# Mutating a minibinder against DNA polymerase III subunit psi

The surface our binder covers is a largely hydrophobic patch, with tryptophan, tyrosine and methionine side chains bordered by lysine and arginine. It belongs to DNA polymerase III subunit psi from Aliagarivorans. All structures and binding effects here are computed, and none is measured.

Target sequence: MISRQAKDYLKAMNIDIWLERRPAQLCPDVPLVVLSDAPLNARQQQLADRLTVVLGGAEKATVVAPARLSKDFPGWVLSVDAAQGADTRPKLLCASVDEMLEKVEAKRRVWAQLCQS

Starting binder, 69 residues: SMELLKKMKKVLATAKMSEKTRNKLIKLIGLFFLAAMWAPSFSEEEVRKMFDGVKRSFEEIKKEIEAEN

Structure prediction before any mutation:
Amino acid sequence: MISRQAKDYLKAMNIDIWLERRPAQLCPDVPLVVLSDAPLNARQQQLADRLTVVLGGAEKATVVAPARLSKDFPGWVLSVDAAQGADTRPKLLCASVDEMLEKVEAKRRVWAQLCQS
Amino acid sequence: SMELLKKMKKVLATAKMSEKTRNKLIKLIGLFFLAAMWAPSFSEEEVRKMFDGVKRSFEEIKKEIEAEN
């Protein structure tokens, strides 16, 4: 069961700025895109959607095949698995969806990255 | 912690600030929600540090707003 504090935070997100009012001045000017050649499973989708709300101001993640996304895409890029070390996109998150689902340390790295960006 | 969120949202809605500073505040509000969502995964000490960091960043943003006005 989610704590009362966590429920209050989720309620605030659903009611106000992030869902009903997303003009350019209230959202980052750069969305988040998830790189995958395959549909996300339920756990992957949930994490990706939550990050998309935080970083891109949208309710659901935008999933794009790697070949279809510009190498110069200026927004946040989230990989699904760890096997994408050659990707050089400017705002690639430093841990994949699968890593964040499996290891708290991956979440720590992403948190630090977001705080510094 | 809900008081911090209310204060950040009020500043975002009412204060004059540069687009750069506005984007910082919007990102910080996003980080607040991320910390809340990820809190069950972290220890109580780590969660406190995360929210303390958000609070400190908010104080810095308020200083930036003052300097811009």
């Amino acid at each position: 069961m989610i704590s009362r504090q966590a429920k209050d935070y989720l309620k605030a997100m659903n009611i106000d700025i992030w869902l009903e009012r997303r003009p350019a001045q209230l959202c980052p000017d750069v969305p988040l895109v998830v790189l995958s050649d395959a549909p996300l499973n339920a756990r992957q989708q949930q994490l990706a959607d939550r990050l998309t709300v935080v970083l891109g101001g949208a309710e659901k993640a935008t999933v794009v095949a790697p070949a279809r996304l510009s190498k110069d895409f200026p927004g946040w890029v989230l990989s699904v698995d760890a096997a994408q070390g050659a990707d050089t996109r400017p705002k690639l998150l430093c841990a994949s969806v699968d890593e964040m689902l499996e290891k708290v340390e991956a979440k720590r790295r992403v948190w630090a990255q977001l705080c510094q960006s | 912690s809900m008081e911090l969120l209310k204060k950040m949202k009020k500043v975002l809605a009412t204060a004059k600030m540069s687009e750069k500073t506005r984007n910082k505040l919007i990102k910080l509000i996003g980080l607040f929600f991320l910390a809340a969502m990820w809190a069950p995964s972290f220890s109580e000490e780590e969660v406190r540090k995360m929210f303390d960091g958000v609070k400190r960043s908010f104080e810095e943003i308020k200083k930036e707003i003052e300097a811009e006005n």

At the start, the binder's second helix provides most of the interface. Its Leu31, Leu34 and Ala35 surround target Trp111, while its Phe32, Phe33 and Ala36 face the target's N-terminal region. Binder Phe42, in the following loop, and Glu46, in helix 3, meet target Arg108. Each step mutates the current lead, the best binder so far.

## 1. K9M, F32I, L34N

Swapped into the starting design, K9M, F32I and L34N are predicted to impair binding severely. Binder Lys9 only grazes target Asp16, but the other mutations remove a ring from target Tyr9 and put an amide where leucine meets target Trp111. Lost hydrophobic contact is plausible, though the variant cannot be placed reliably.

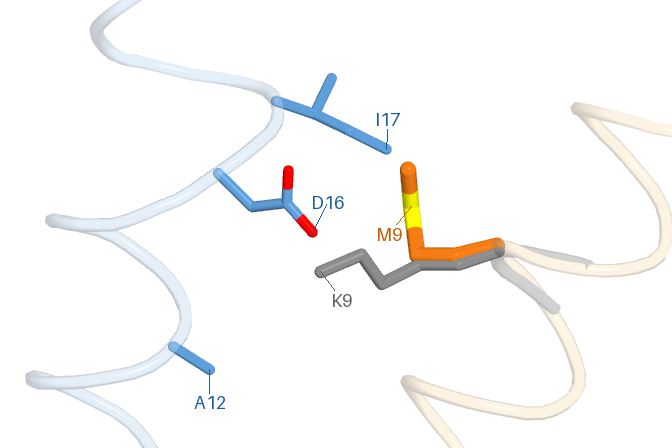
K9M on the earlier pose, with the old side chain gray, the new one orange, and target Ala12, Asp16 and Ile17 blue. Dashes in these pictures mark polar contacts in a single prediction; the text counts only contacts that most of the models share.

## 2. R22Y, L34F, W38Q

Incorporating R22Y, L34F and W38Q is expected to reduce affinity sharply. Binder Arg22 is peripheral, whereas binder Trp38 lies against target Met100, Lys107 and Val110. Glutamine may cover that patch poorly, and phenylalanine may crowd target Trp111, but there is no dependable pose to check.

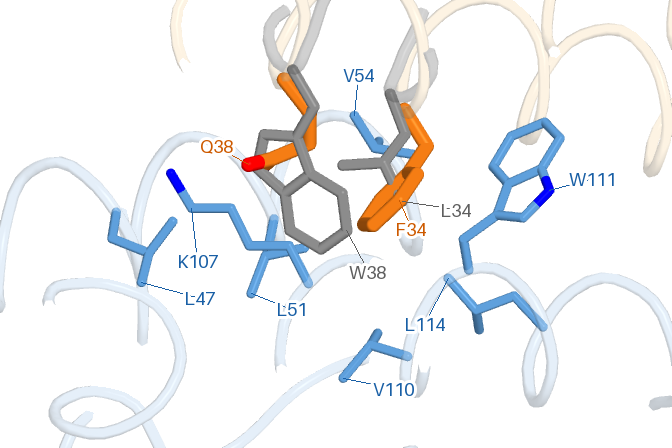
L34F and W38Q near target Leu51, Lys107, Val110 and Trp111.

## 3. S1N, A36M, E46P

S1N, A36M and E46P leave predicted affinity badly compromised. In the lead, binder Ser1 and Ala36 touch target Tyr9, and binder Glu46 pairs with target Arg108. Proline removes that charge and could distort helix 3, although the new arrangement is uncertain.

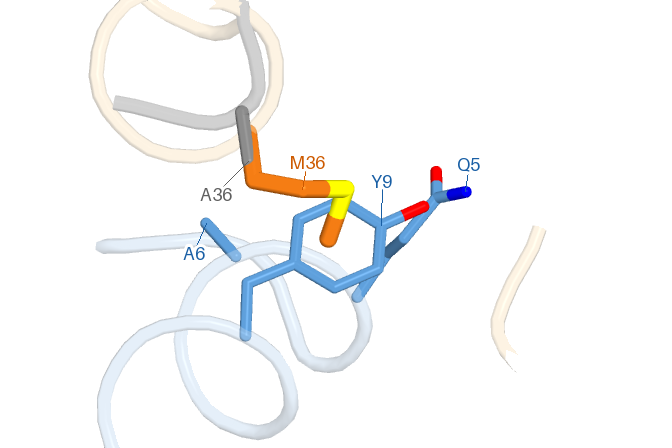
A36M on the earlier pose, beside target Gln5, Ala6 and Tyr9.

## 4. K27G, F33Y, F42S

After K27G, F33Y and F42S, computed affinity is greatly reduced. Glycine cannot reproduce binder Lys27's hydrogen bonds to target Leu114 and Ser117, and serine lacks the ring that covers target Val104, Lys107 and Arg108. Tyrosine adds a hydroxyl to a ring facing target Met13 and Trp18. With no convincing pose, any could matter.

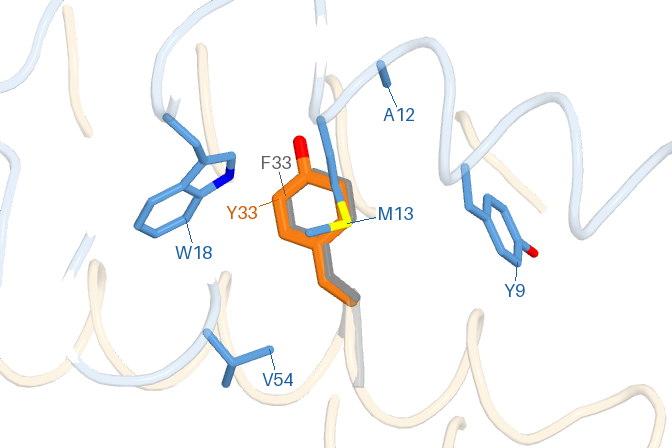
F33Y on the earlier pose, among target Tyr9, Met13 and Trp18.

## 5. K9L, F33L, E46Q

One would expect the K9L, F33L, E46Q variant to bind far more weakly than the current lead. Binder Leu9 reaches target Trp18, while binder residue 33 exchanges target Met13 and Trp18 for Ile15 and Leu19. Neutral Gln46 on the binder merely brushes target Arg108. The new contacts apparently fail to repay those lost.

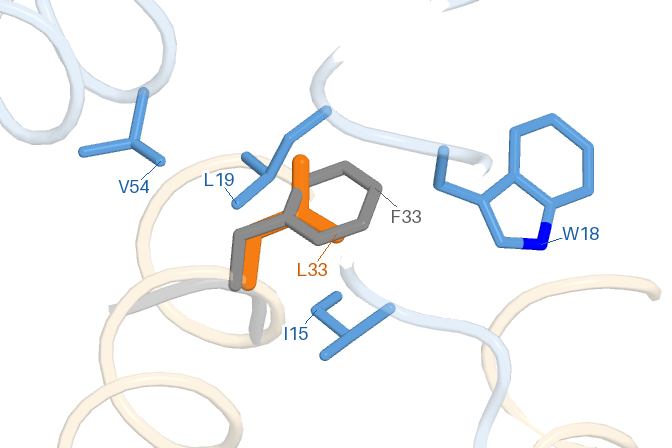
F33L with the old binder on the new pose, near target Ile15, Trp18 and Leu19.

## 6. L31F, W38M, E46S

Placed in the current lead, L31F, W38M and E46S strongly impair modelled binding. They enlarge the leucine touching target Trp111, Leu114 and Cys115, remove the indole beside target Lys107, and give up the salt bridge to target Arg108. No trustworthy complex emerges to distinguish these effects.

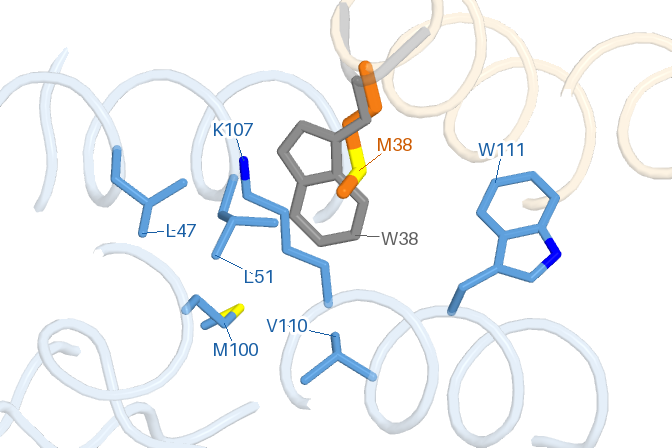
W38M on the earlier pose, near target Met100, Lys107 and Val110.

## 7. I26R, K27S, A35S

Introducing I26R, K27S and A35S is predicted to cut affinity steeply. The binder shifts, its residue 26 moving from target Leu26 and Cys27 to Pro28. Binder Ser27 finds no lasting partner, and binder Ser35 scarcely reaches target Trp111. Fresh contacts elsewhere, with target Leu26 and Val54, seem not to compensate.

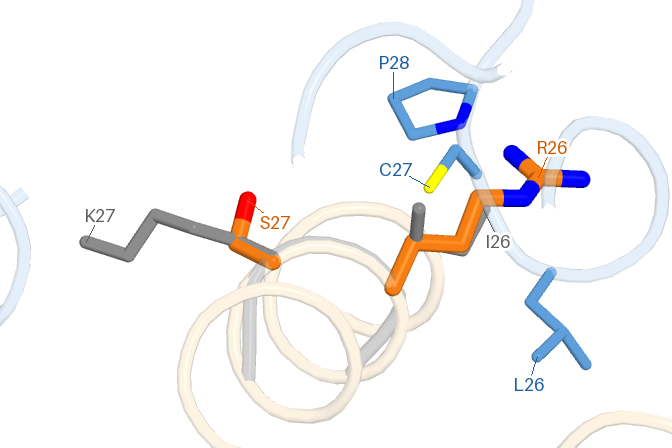
I26R and K27S with the old binder on the new pose, beside target Leu26, Cys27 and Pro28.

## 8. L34I, W38F, S41L

With L34I, W38F and S41L, predicted affinity is heavily compromised. Leucine cannot make binder Ser41's hydrogen bond to target Lys107, and the other mutations reshape hydrophobic side chains facing target Trp111 and Val110. The variant's placement is unresolved, and so is the cause.

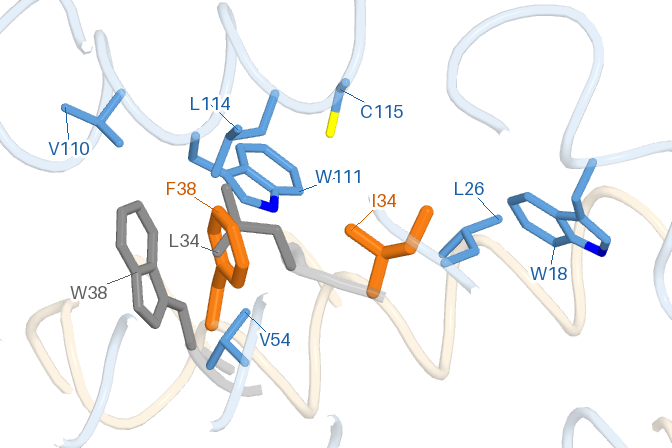
W38F and L34I with target Val54, Val110, Trp111 and Leu114.

## 9. F42L, E46A, V54I

Modelled affinity after F42L, E46A and V54I is much reduced. Binder Val54 hardly meets target Trp111, but binder Phe42 and Glu46 both engage target Arg108. Losing ring and charge together may loosen that end, though no reliable pose confirms it.

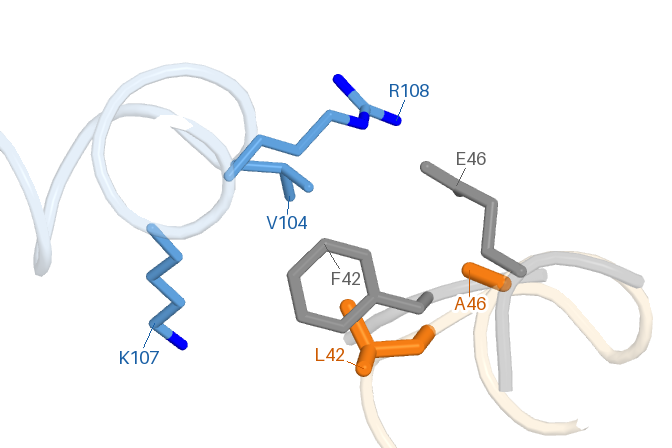
F42L and E46A on the earlier pose, facing target Val104, Lys107 and Arg108.

## 10. K27Q, L34K, V54M

The K27Q, L34K, V54M variant is expected to bind much more weakly than the current lead, still the starting design. It alters the lysine bonded to the target's C-terminus, lengthens a marginal valine, and puts a charge where leucine meets target Trp111. Burying that charge could be costly, but the geometry is uncertain.

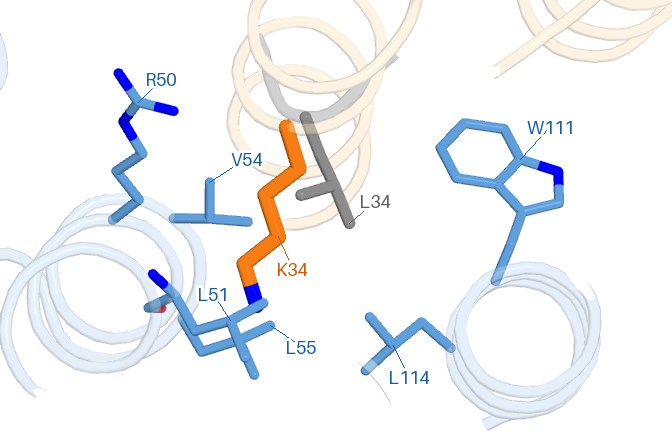
L34K on the earlier pose, among target Arg50, Leu51, Val54 and Trp111.

## 11. F33D, M37Q, W38F

Swapped into the current lead, F33D, M37Q and W38F boost predicted binding, and all are carried forward. Binder Phe33 lies against target Met13 and Trp18; in the shifted pose, Asp33 instead rests against target Arg50. Binder Gln37 replaces methionine's contacts with target Met13 and Arg50 by hydrogen bonds to target Gln46 and Arg50. The smaller binder Phe38 keeps target Lys107 but releases Met100 and Val110.

Binder Lys27 and Leu31 also gain target Val54, and binder Leu34 gains target Arg50, while the contact with target Cys27 and binder Ser41's hydrogen bond disappear. Polar side chains probably suit the surroundings of target Arg50, but no mutation can be credited alone.

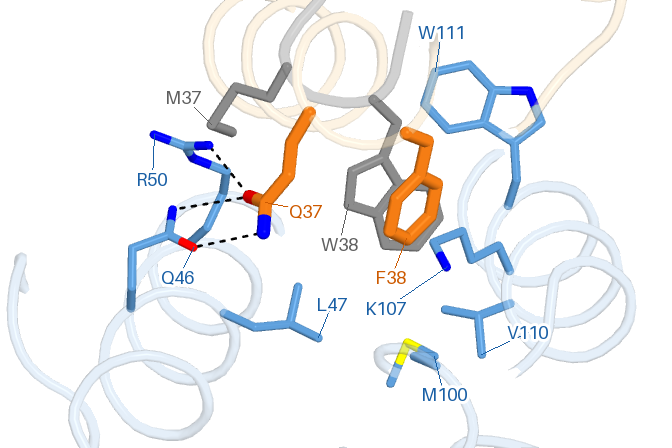
W38F and M37Q with target Gln46, Arg50, Met100 and Lys107.

## 12. A35K, F38Y, F42Y

Incorporating A35K, F38Y and F42Y is predicted to reduce affinity drastically. A long, charged side chain replaces the alanine against target Trp111, and both rings beside target Lys107 acquire hydroxyls. Crowding or buried polar groups could explain why no settled pose appears.

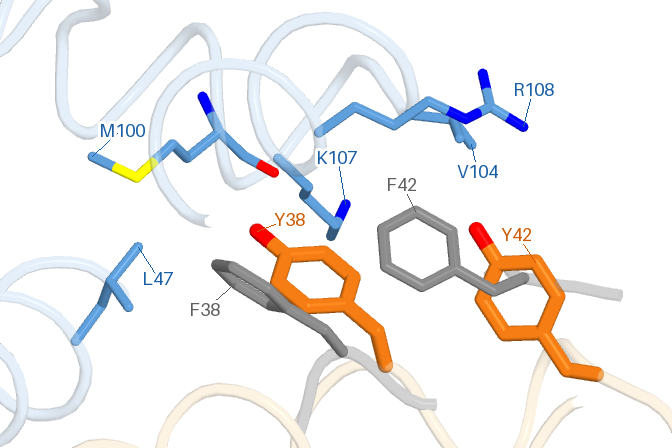
F42Y and F38Y on the earlier pose, near target Met100, Val104, Lys107 and Arg108.

## 13. A35S, F38L, F42L

A35S, F38L and F42L leave computed affinity severely compromised. Leucines remain hydrophobic but may cover the aliphatic stems of target Lys107 and Arg108 less well than flat rings. Serine also adds polarity beside target Trp111, and the pose is too doubtful to separate these ideas.

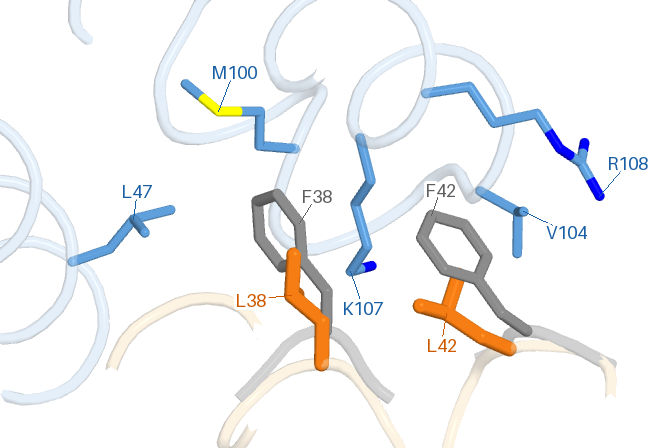
F38L and F42L on the earlier pose, near target Val104, Lys107 and Arg108.

## 14. K16P, K27Q, S41D

Predicted affinity after K16P, K27Q and S41D is improved, making this the current lead. Binder Gln27 gives up lysine's hydrogen bonds to target Leu114 and Ser117, bonding instead to the backbone of target Val54 and touching Gly56. Where serine simply touches target Lys107, binder Asp41 forms a salt bridge and also meets target Val104.

Binder Leu34 gains target Val54, while binder Leu31 lets go of target Val54 and Leu114. Binder residue 16, in a loop, has no persistent contact before or after. The new charge pair and backbone bond are plausible contributors, though neither is tested alone.

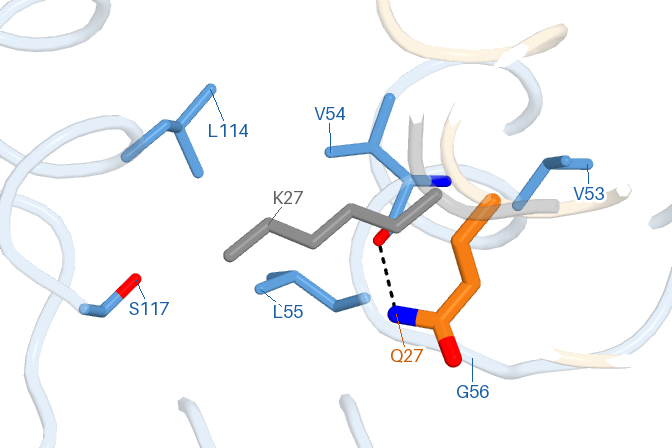
K27Q with target Val54, Gly56, Leu114 and Ser117.

## 15. Q27Y, G30K, L31M

One would expect Q27Y, G30K and L31M to make binding far weaker. The binder adopts a different pose, its Tyr27 bonding to the backbone of target Leu114 rather than Val54. Binder Lys30, replacing a glycine with little contact, pairs with target Asp29, and binder Met31 extends beyond target Trp111 to Leu114 and Cys115. These contacts look reasonable, but apparently come at the expense of a better seating.

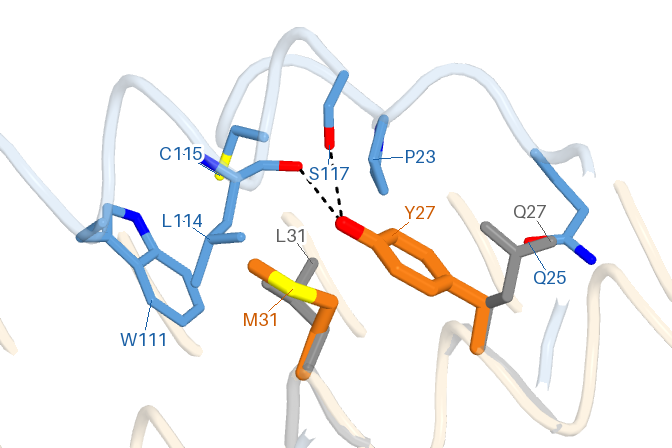
Q27Y and L31M with the old binder on the new pose, near target Trp111, Leu114 and Cys115.

## 16. L34G, Q37N, F42G

Built into the current lead, L34G, Q37N and F42G greatly impair predicted binding. The glycines strip away side chains covering target Arg50, Leu51, Val54 and Trp111, and target Val104, Lys107 and Arg108. Asparagine may be too short for glutamine's hydrogen bonds. The variant has no well-defined placement.

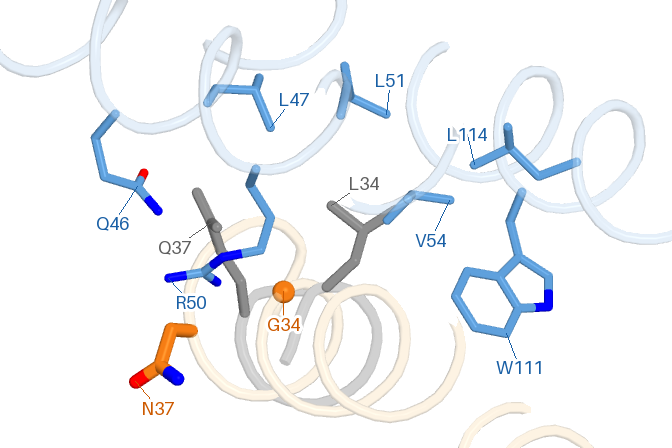
L34G and Q37N on the earlier pose, with target Gln46, Arg50, Leu51 and Trp111.

## 17. I26L, G30S, D33E

Adding I26L, G30S and D33E is expected to reduce affinity, plainly though not drastically. Binder residue 26 still only skims target Val53. Binder Ser30 gains a hydrogen bond to the backbone of target Arg50, and binder Glu33 a salt bridge to its side chain, but binder Leu34 loses target Val54. That loss may matter, yet the contacts do not clearly explain the result.

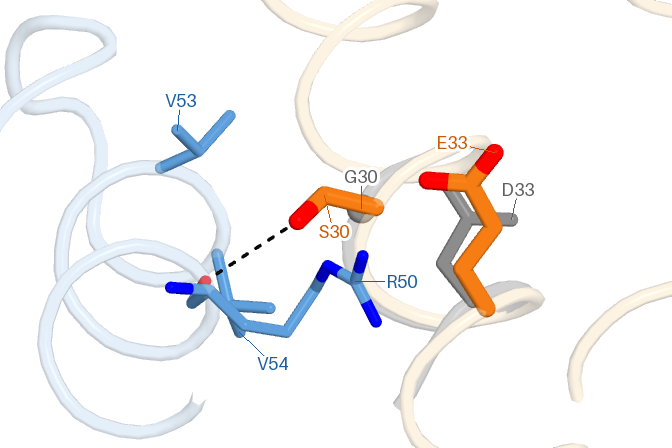
G30S and D33E beside target Arg50, Val53 and Val54.

## 18. G30L, L34I, F42W

With G30L, L34I and F42W, modelled affinity is deeply compromised. Binder Gly30 sits near target Arg50, Val53 and Val54, perhaps leaving no room for leucine. Isoleucine changes the branching beside target Trp111, and tryptophan may overfill the site by target Val104. Without a credible pose, these remain guesses.

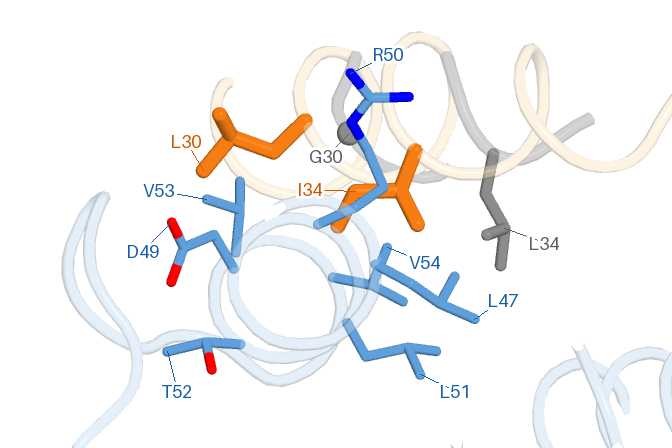
L34I and G30L on the earlier pose, against target Arg50, Leu51, Val53 and Val54.

## 19. L31K, L34I, E46M

Computed affinity after L31K, L34I and E46M is about unchanged, so the current lead stays. Binder Lys31 keeps target Trp111, presumably through its aliphatic stem, and adds Cys115. Binder Ile34 retains target Arg50, Leu51 and Trp111 but loses Val54, while binder Phe38 gains target Met100. The salt bridge to target Arg108 and the hydrogen bond to target Gln46 vanish, suggesting that both are dispensable here or compensated.

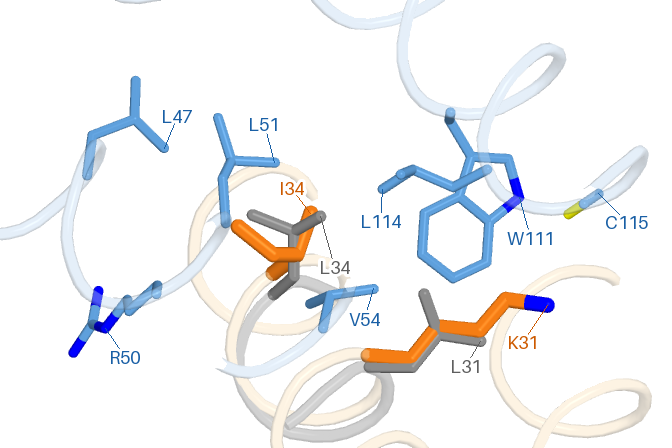
L34I and L31K with target Arg50, Leu51, Trp111 and Cys115.

## What this target wants from a binder

The best design is that of step 14, predicted to bind far better than the start. It carries K16P, K27Q, F33D, M37Q, W38F and S41D.

Final sequence: SMELLKKMKKVLATAPMSEKTRNKLIQLIGLFDLAAQFAPDFSEEEVRKMFDGVKRSFEEIKKEIEAEN

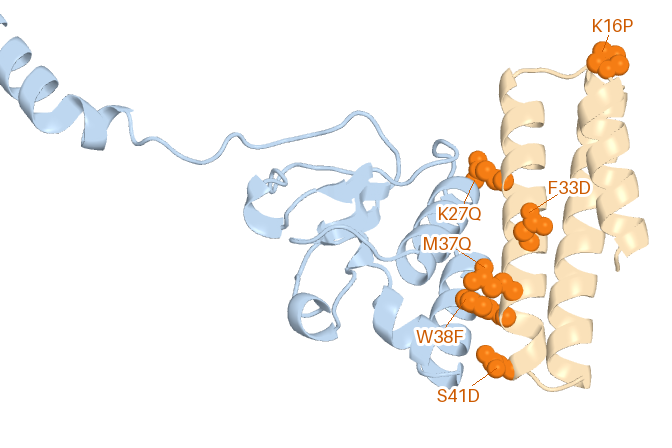
The final complex, with the target pale blue, the binder pale orange, and side chains that differ from the start as orange spheres.

In this confidently modelled complex, binder helix 2 lies across the target helices bearing Arg50 and Trp111. The predictions favor a hydrophobic centre, with binder Leu31, Leu34, Ala35 and Met50 around target Trp111. Binder position 34 spans both target helices and seems to want an aliphatic side chain. Isoleucine there, like lysine at binder position 31, is tolerated in one combination. Phenylalanines at binder positions 38 and 42 suit the surface around target Lys107.

Around that centre, the predictions favor matched polar groups: binder Gln27 at the backbone of target Val54, binder Asp33 and Gln37 at target Arg50, and binder Asp41 opposite target Lys107. Binder Glu46 pairs with target Arg108 but appears replaceable.

They disfavor polar residues or glycine at binder position 34, enlarging binder Gly30 or Ala35, and replacing binder Phe42. Each preference is inferred from grouped mutations, so context matters: W38F and K27Q both appear in variants predicted to bind poorly, and both belong to the best design.